# Substitutions in a nanobody directed at an archaeal Lrp/AsnC regulator

The target was an Lrp/AsnC family transcriptional regulator from Archaea.

Target sequence: MDEKDQIIIEAMMKNGRISKMELARILGITEAAVRKRIAKLEEKGIILGYKAVIDYKAAGFLASITGIDVDPEKLWYVVEKLRDFDEIKSIWLTTGDHTIMTEILTKRTEELLKVHKEIEKIDGVRRVCPAIIISTLKF

Starting nanobody, numbered sequentially along the chain: QWQLVESGGGLVQAGGSLRLSCTASGFTVSANTMGWYRQTAGNEREWVAFILRGGDIFYADSVKGRFTISRDNAKNTVYLQMNSLKPEDTAVYYCAAMHPNEPPMSWGQGTPVTVSS

Co-folded model of the target and the binder:
């Protein structure tokens, strides 16, 4: 990954809607060259995809950042099962207090509680630690 | 169409070695978390080894020091080198991809490994 790729990534992190024409002007290269660089960043899994950043509560959702403690021998089994939940929008492996951090989205409190209970039942899950998002103060 | 095709399974004596291969088509192995599970009759699948997009590697305790996961991005292939095989390693081995988007998982057909005493 070279300096031009790094500039592309940083620009897109600030503005995911930045045009390829604008990037070409910034870099002094063709729009076709920008497209090729972005395609390679996607192919390599450096750019995972594109989503809007949403204030979930303002949009009418309940959101939780939920930590999950797991038996090490069950780690990837638990990850496999978590990926089956439509309500789980993000899954991270992390250091610190929990092995797995998730972003969980539901419309109602009852649904969120049910999702957390279902996660607790997965073989290998030791503990489920929700943190309800009250507000998004920076993105 | 997205596919994973495993090969390299077979019968081997305890203490022997096998190398499993898993070739992807329709997506790139480097853009996905790739790994191996194994399954014995009547049991849930258990994970064996995983390699993350960034190259970090995880092994189950039962295989650490004996198995090595690797990938060759030019061939779009993931390998599992299995050394010092034990009868307990007898299973059907499945290659898996955890995609960042849809579909959430891709699975291979499985390749049987039998380790005799």
């Amino acid at each position: 990954m070279d300096e031009k790729d790094q500039i592309i990534i940083e620009a897109m992190m600030k503005n995911g809607r930045i045009s390829k024409m604008e990037l070409a002007r910034i870099l002094g290269i063709t729009e076709a060259a920008v497209r090729k660089r972005i395609a390679k960043l996607e192919e390599k899994g450096i750019i995972l995809g594109y989503k809007a950043v949403i204030d979930y509560k303002a949009a009418g959702f309940l959101a939780s950042i939920t930590g999950i403690d797991v038996d090490p021998e069950k780690l990837w089994y638990v990850v496999e099962k978590l990926r089956d939940f439509d309500e789980i929008k993000s899954i991270w492996l992390t250091t610190g207090d929990h092995t797995i951090m998730t972003e969980i989205l539901t419309k109602r409190t009852e649904e969120l509680l049910k999702v957390h209970k279902e996660i607790e039942k997965i073989d290998g899950v030791r503990r489920v630690c929700p943190a309800i998002i009250i507000s998004t103060l920076k993105f | 169409q997205w596919q994973l095709v495993e090969s390299g399974g077979g019968l081997v004596q305890a203490g022997g070695s096998l190398r499993l291969s898993c070739t992807a088509s329709g997506f790139t192995v480097s853009a996905n978390t790739m790994g191996w599970y194994r399954q014995t009759a009547g049991n849930e699948r258990e994970w064996v080894a995983f390699i993350l997009r960034g190259g970090d590697i995880f092994y189950a305790d039962s295989v650490k020091g004996r198995f090595t996961i690797s990938r060759d991005n030019a061939k779009n292939t993931v390998y599992l080198q299995m050394n010092s095989l034990k009868p307990e390693d007898t299973a059907v081995y499945y290659c898996a991809a955890m995609h960042p988007n849809e579909p959430p998982m891709s699975w291979g057909q499985g390749t049987p490994v039998t380790v005799s005493s």

Binding was never measured, and every structure and outcome described here is a computational prediction.

## 1. Positions 30 and 58

The first candidate had isoleucine in place of Ser30 in CDR1 and tryptophan in place of Phe58 in CDR2. The serine had grazed target Lys44, while the phenylalanine had rested against target Leu75, Trp76 and Leu93.

The pair was predicted to improve binding and was carried forward. Ile30 packed against target Lys44, and Trp58 against target Leu75 and Trp76. Either larger side chain may have buried more nonpolar surface, but their contributions could not be separated here.

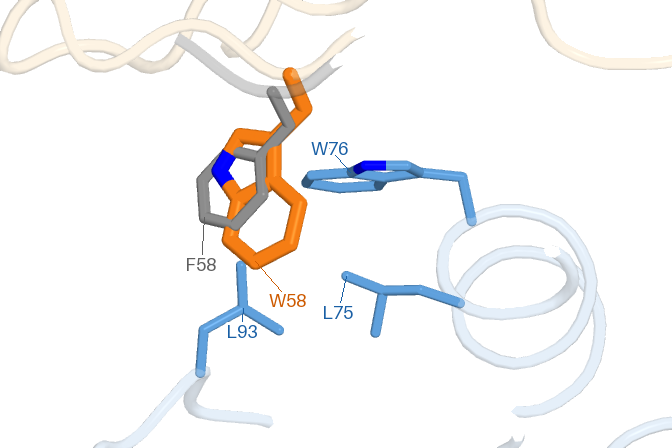
Tryptophan (orange) in place of Phe58 (gray), with target Leu75, Trp76 and Leu93 in blue. Each close-up shows one of several predicted models, with close polar atoms joined by dashes; the description keeps to bonds found in a majority of the models.

## 2. Positions 30 and 101

Leucine was tried in place of Ile30, which lay against target Lys44, along with threonine in place of Asn101, a CDR3 residue that brushed target Leu48.

The prediction marked this as probably a worse binder than the best design so far, and it was dropped. Both new residues kept the old contacts, and the framework even gained some, including a salt bridge from Arg45 to target Glu80. The contacts did not explain the decline.

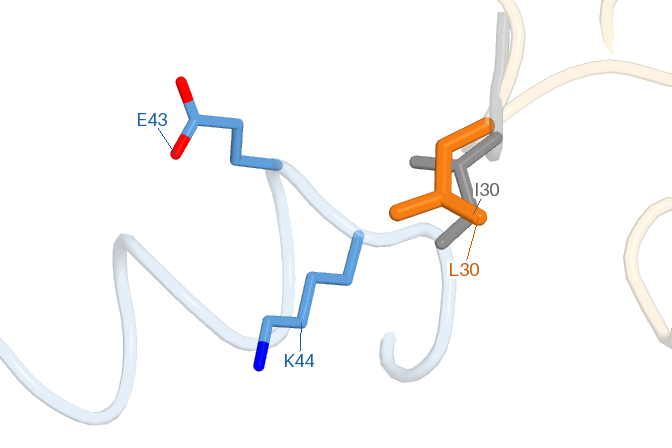
Leucine in place of Ile30, beside target Glu43 and Lys44.

## 3. Position 99

This candidate had proline in place of His99 in CDR3, whose backbone had formed a hydrogen bond with target Arg83.

The substitution rendered the binder less potent in predicted binding, so histidine stayed. The hydrogen bond survived, although binder Thr28 no longer packed against target Glu43. Proline restricts the backbone and may have strained the loop.

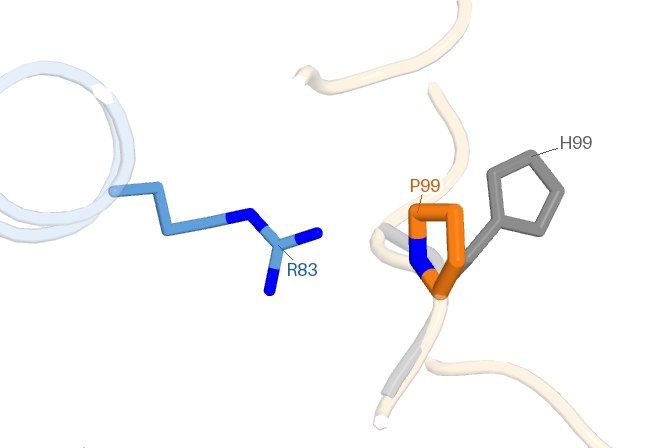
Proline in place of His99, beside target Arg83.

## 4. Position 98

Aspartate was put in place of Met98, a CDR3 residue that had lain against target Trp76, Val79 and Arg83.

In terms of predicted binding, the variant was severely impaired, and it was discarded. It could not be placed reliably on the target. A short, charged side chain probably could not fill this largely nonpolar site, and nearby target Glu80 may have repelled it.

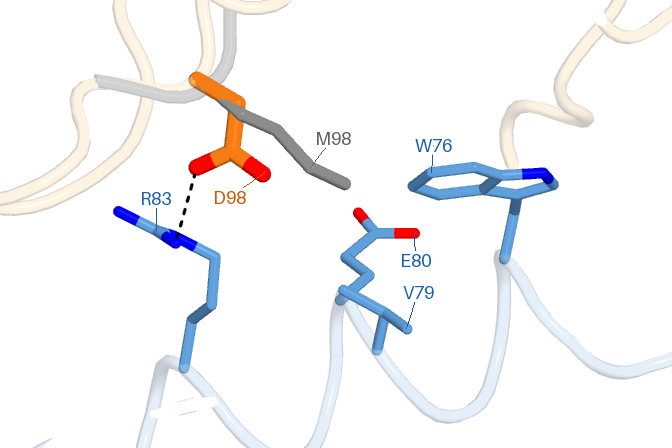
Aspartate in place of Met98, with target Trp76, Val79, Glu80 and Arg83.

## 5. Positions 31 and 105

Asparagine was introduced in place of both Ala31 in CDR1 and Met105 in CDR3. The alanine had lightly touched the target from Glu42 to Gly45, and the methionine had leaned on target Glu80.

The complex was predicted to bind far less tightly than that of the best design so far, and neither substitution was kept. Asn31 hydrogen-bonded to the target backbone at Glu43 and Gly45, and Asn105 to target Arg83. However, binder Thr28 and Pro103 lost their bonds to target Glu43 and Arg83, respectively, suggesting that the new polar groups displaced existing partners.

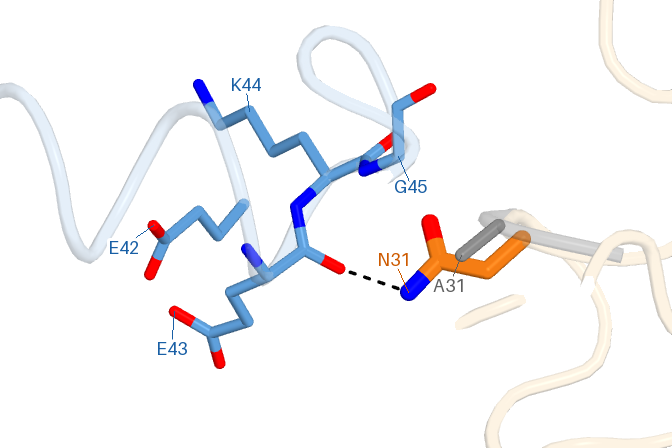
Asparagine in place of Ala31, with target Glu42, Glu43, Lys44 and Gly45.

## 6. Position 50

Valine was tried in place of Phe50, one of the CDR2 residues gathered around target Trp76.

With valine, the binder was predicted to hold the target more firmly, and this became the best design so far. Val50 still touched target Trp76, while binder Thr33 lost contact with that ring and binder Met98 with target Val79. The smaller side chain may have eased crowding, though the contacts alone did not account for the gain.

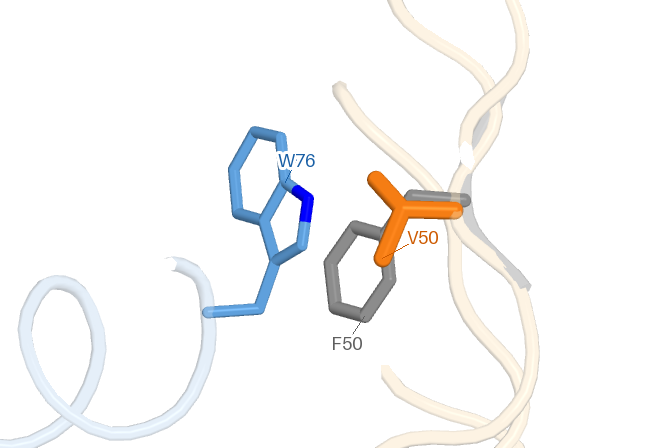
Valine in place of Phe50, beside target Trp76.

## 7. Positions 31 and 98

This candidate combined glutamate in place of Ala31 with tyrosine in place of Met98. The alanine had skimmed target Glu43, Lys44 and Gly45, and the methionine had contacted target Trp76 and Arg83.

The pair greatly weakened predicted binding and was rejected. The binder adopted a different pose, with Tyr98 against target Trp76 and Tyr77 and Glu31 lacking a stable partner. The bulky ring, an acid near acidic target residues, or both may have been responsible.

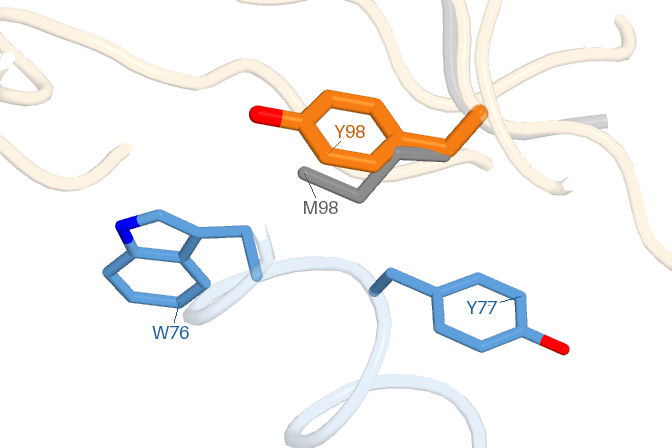
Tyrosine in place of Met98, with target Trp76 and Tyr77 and the earlier binder overlaid on the new pose.

## 8. Positions 30 and 58

Threonine was put in place of Ile30, which had touched target Lys44, and leucine in place of Trp58, which by then spanned target Leu75, Trp76 and Leu93.

By prediction, this was probably a worse binder, and it was set aside. Thr30 made no consistent contact, and Leu58 reached only target Trp76. Both smaller side chains covered less of the target, a plausible cause of the loss.

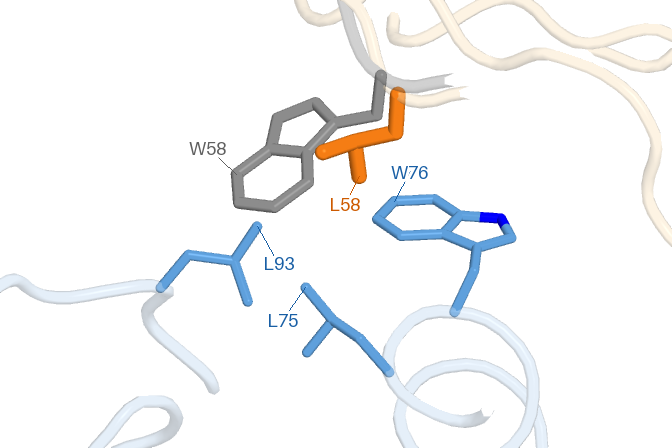
Leucine in place of Trp58, with target Leu75, Trp76 and Leu93.

## 9. Positions 50, 103 and 104

The substitutions were leucine in place of Val50, leucine in place of Pro103 and isoleucine in place of Pro104. The valine had contacted target Trp76. In CDR3, the backbone of Pro103 had hydrogen-bonded to target Arg83, which Pro104 only grazed.

Together they rendered the binder much less potent in predicted binding, and none was retained. Leu50 still met target Trp76, but Leu103 and Ile104 made only glancing contacts, and the hydrogen bond disappeared. Bulky nonpolar residues may have suited the charged surface around target Arg83 poorly.

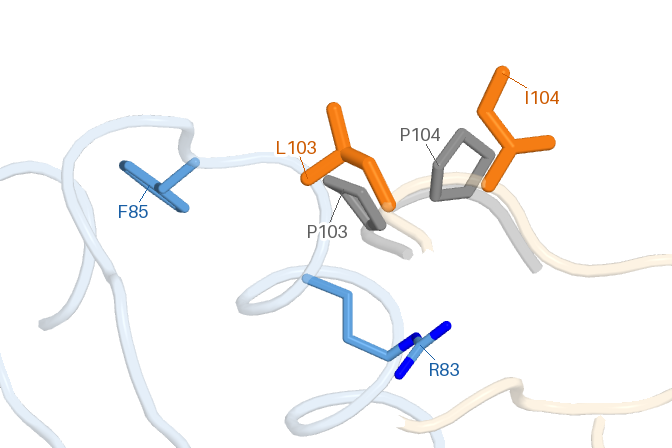
Leucine in place of Pro103 and isoleucine in place of Pro104, with target Arg83 and Phe85.

## 10. Position 58

Phenylalanine, the starting residue, was tried in place of Trp58, which had covered target Leu75, Trp76 and Leu93.

Predicted binding was impaired, so tryptophan remained. The pose changed, and Phe58 contacted only target Trp76. This single substitution showed that tryptophan was preferred in this background, probably because its larger ring reached the target's leucines and steadied the binder's orientation.

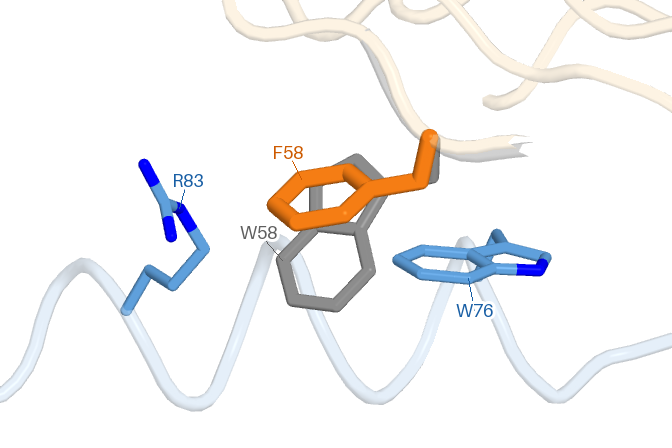
Phenylalanine in place of Trp58, with target Trp76 and Arg83 and the earlier binder overlaid on the new pose.

## 11. Positions 28, 103 and 104

This candidate had lysine in place of Thr28 in CDR1, threonine in place of Pro103 and glycine in place of Pro104. Thr28 had hydrogen-bonded to the backbone of target Glu43. Pro103 had bonded through its own backbone to target Arg83, which Pro104 scarcely reached.

The complex was predicted to bind more tightly than that of the best design so far, and all three substitutions were adopted. Lys28 formed a salt bridge with target Glu43. Thr103 lay against target Asp84 and Asp86, hydrogen-bonding to the latter, and the backbone of Gly104 bonded to that of target Arg83. Framework Glu44 also gained a salt bridge to target Lys81. Charge pairing and a more pliable loop may both have helped, but no substitution was tested alone.

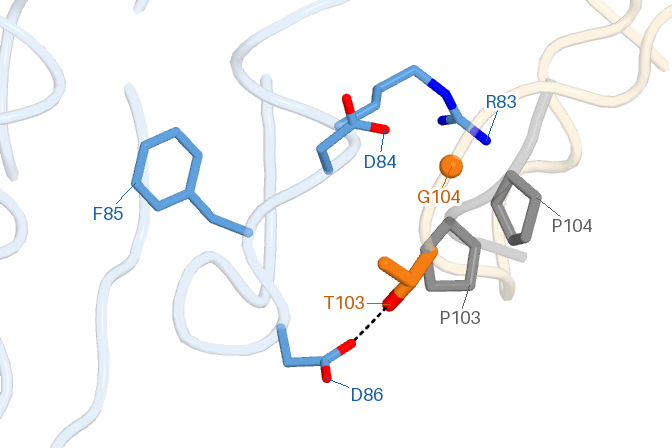
Threonine in place of Pro103 and glycine in place of Pro104, with target Arg83, Asp84, Phe85 and Asp86.

## 12. Position 52

Isoleucine was put in place of Leu52, a CDR2 residue resting on target Trp76.

With isoleucine, the binder was expected to hold the target about as firmly, and leucine was kept. Ile52 made the same contact, and binder Thr33 also touched the ring. The site apparently tolerated either branching pattern.

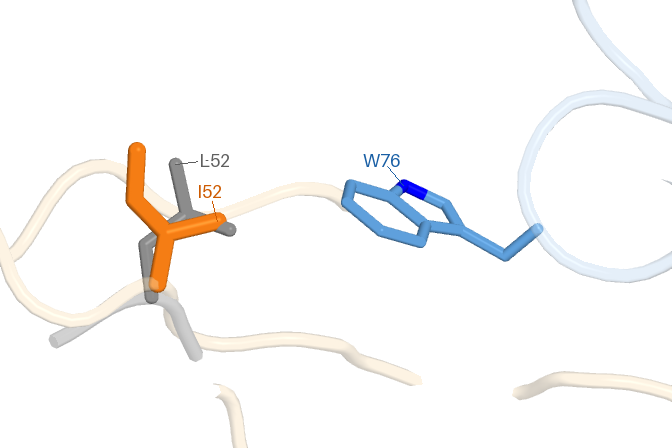
Isoleucine in place of Leu52, beside target Trp76.

## 13. Positions 98, 100 and 105

CDR3 received histidine in place of Met98, phenylalanine in place of Pro100 and aspartate in place of Met105. Met98 had contacted target Trp76, Val79 and Arg83, Pro100 had met target Leu48, and Met105 had met target Glu80.

The combination sharply weakened predicted binding and was abandoned. No dependable arrangement of the complex emerged. Lost methionine packing and repulsion between Asp105 and target Glu80 were plausible causes, although the added bulk at position 100 could also have contributed.

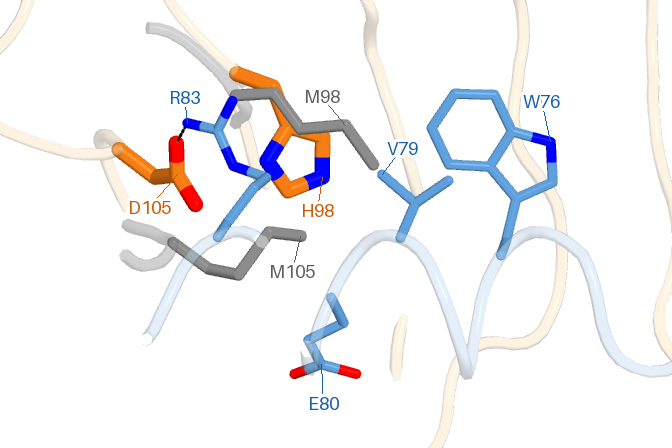
Histidine in place of Met98 and aspartate in place of Met105, with target Trp76, Val79, Glu80 and Arg83.

## 14. Positions 30, 50 and 58

Arginine was tried in place of Ile30, with phenylalanine in place of both Val50 and Trp58. The isoleucine had touched target Lys44, the valine target Trp76, and the tryptophan target Leu75, Trp76 and Leu93.

The candidate was computed to be probably a worse binder and was not taken forward. Arg30 formed a salt bridge with target Glu43, and both phenylalanines met target Trp76, but Phe58 missed target Leu93. Each phenylalanine had already been disfavored in a single comparison, so they may have outweighed any benefit from arginine.

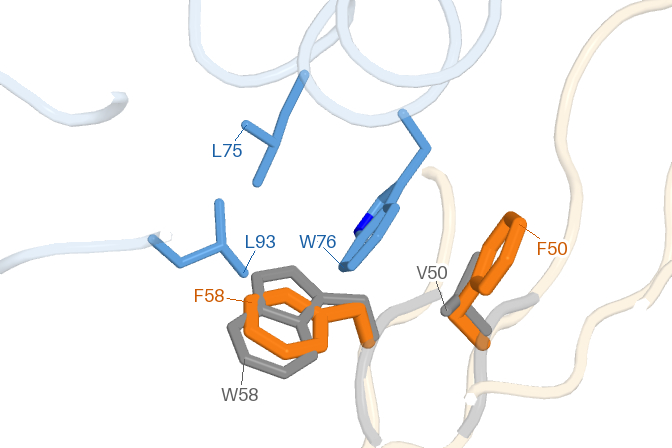
Phenylalanine in place of both Trp58 and Val50, with target Leu75, Trp76 and Leu93.

## 15. Positions 99 and 102

This candidate had leucine in place of His99 and aspartate in place of Glu102. Both original CDR3 residues had hydrogen-bonded to target Arg83 through their backbones.

The pair rendered the binder neither clearly more nor less potent in predicted binding and was not adopted. Both bonds persisted. These side chains probably mattered little, provided they did not constrain the backbone as proline may have done at position 99.

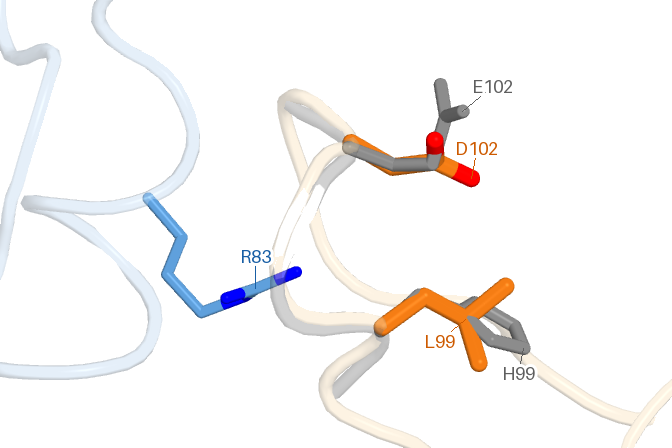
Leucine in place of His99 and aspartate in place of Glu102, beside target Arg83.

## 16. Positions 30, 31 and 50

The substitutions were tyrosine in place of Ile30, glutamate in place of Ala31 and tryptophan in place of Val50. Ile30 had rested on target Lys44, Ala31 had brushed target Glu43 to Gly45, and Val50 had met target Trp76.

In predicted binding, the variant was greatly impaired, and it was rejected. Tyr30 lay against target Glu42 and Glu43, Glu31 found no lasting partner, and Trp50 touched target Trp76. Binder Lys28 lost its salt bridge to target Glu43. Disruption of CDR1, crowding at position 50, or both may have caused the loss.

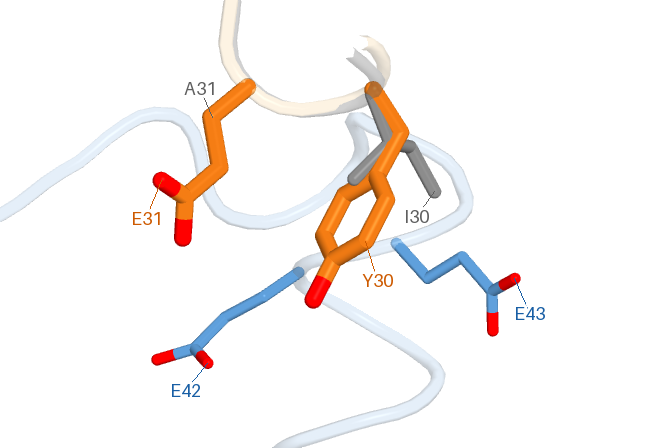
Tyrosine in place of Ile30 and glutamate in place of Ala31, with target Glu42 and Glu43 and the earlier binder overlaid on the new pose.

## What the predictions favored

Candidate 11 was the best overall, with a confidently modelled interface and far better predicted binding than the starting nanobody. It carried Lys28, Ile30, Val50, Trp58, Thr103 and Gly104.

Final sequence: QWQLVESGGGLVQAGGSLRLSCTASGFKVIANTMGWYRQTAGNEREWVAVILRGGDIWYADSVKGRFTISRDNAKNTVYLQMNSLKPEDTAVYYCAAMHPNETGMSWGQGTPVTVSS

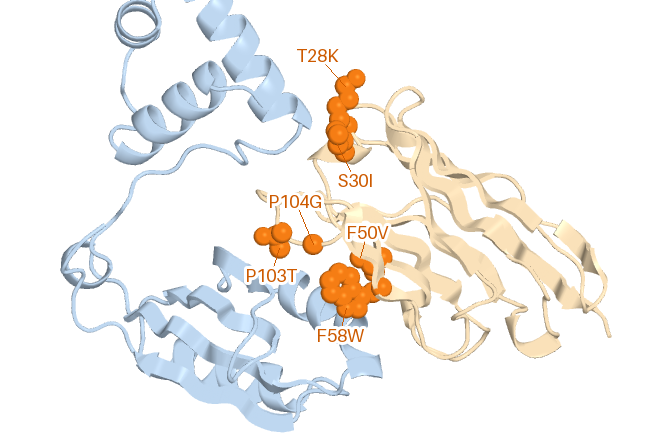
The final complex, with the target in pale blue, the binder in pale orange and side chains that differ from the start as orange spheres.

The predictions favored a nonpolar cradle for target Trp76, built from binder Trp47, Val50, Leu52, Trp58 and Met98. Size appeared to matter: valine was preferred at position 50, leucine or isoleucine served at 52, and tryptophan at 58 extended to target Leu75 and Leu93. Every candidate that replaced Met98 fared far worse, though only aspartate was tested alone.

Around this core, the favored design met target Glu43 with lysine at position 28, target Lys44 with isoleucine at 30, and target Glu80 with Met105 and Trp107. Its CDR3 offered backbone hydrogen bonds to target Arg83, with glycine at 104 and a small polar residue at 103 reaching target Asp86.

The predictions argued against aspartate at position 98, proline at 99 and phenylalanine at 50 or 58. On the weaker evidence of combined substitutions, they also disfavored larger polar or acidic residues at 31, short polar or acidic residues at 105, and bulky aliphatic residues at 103 and 104.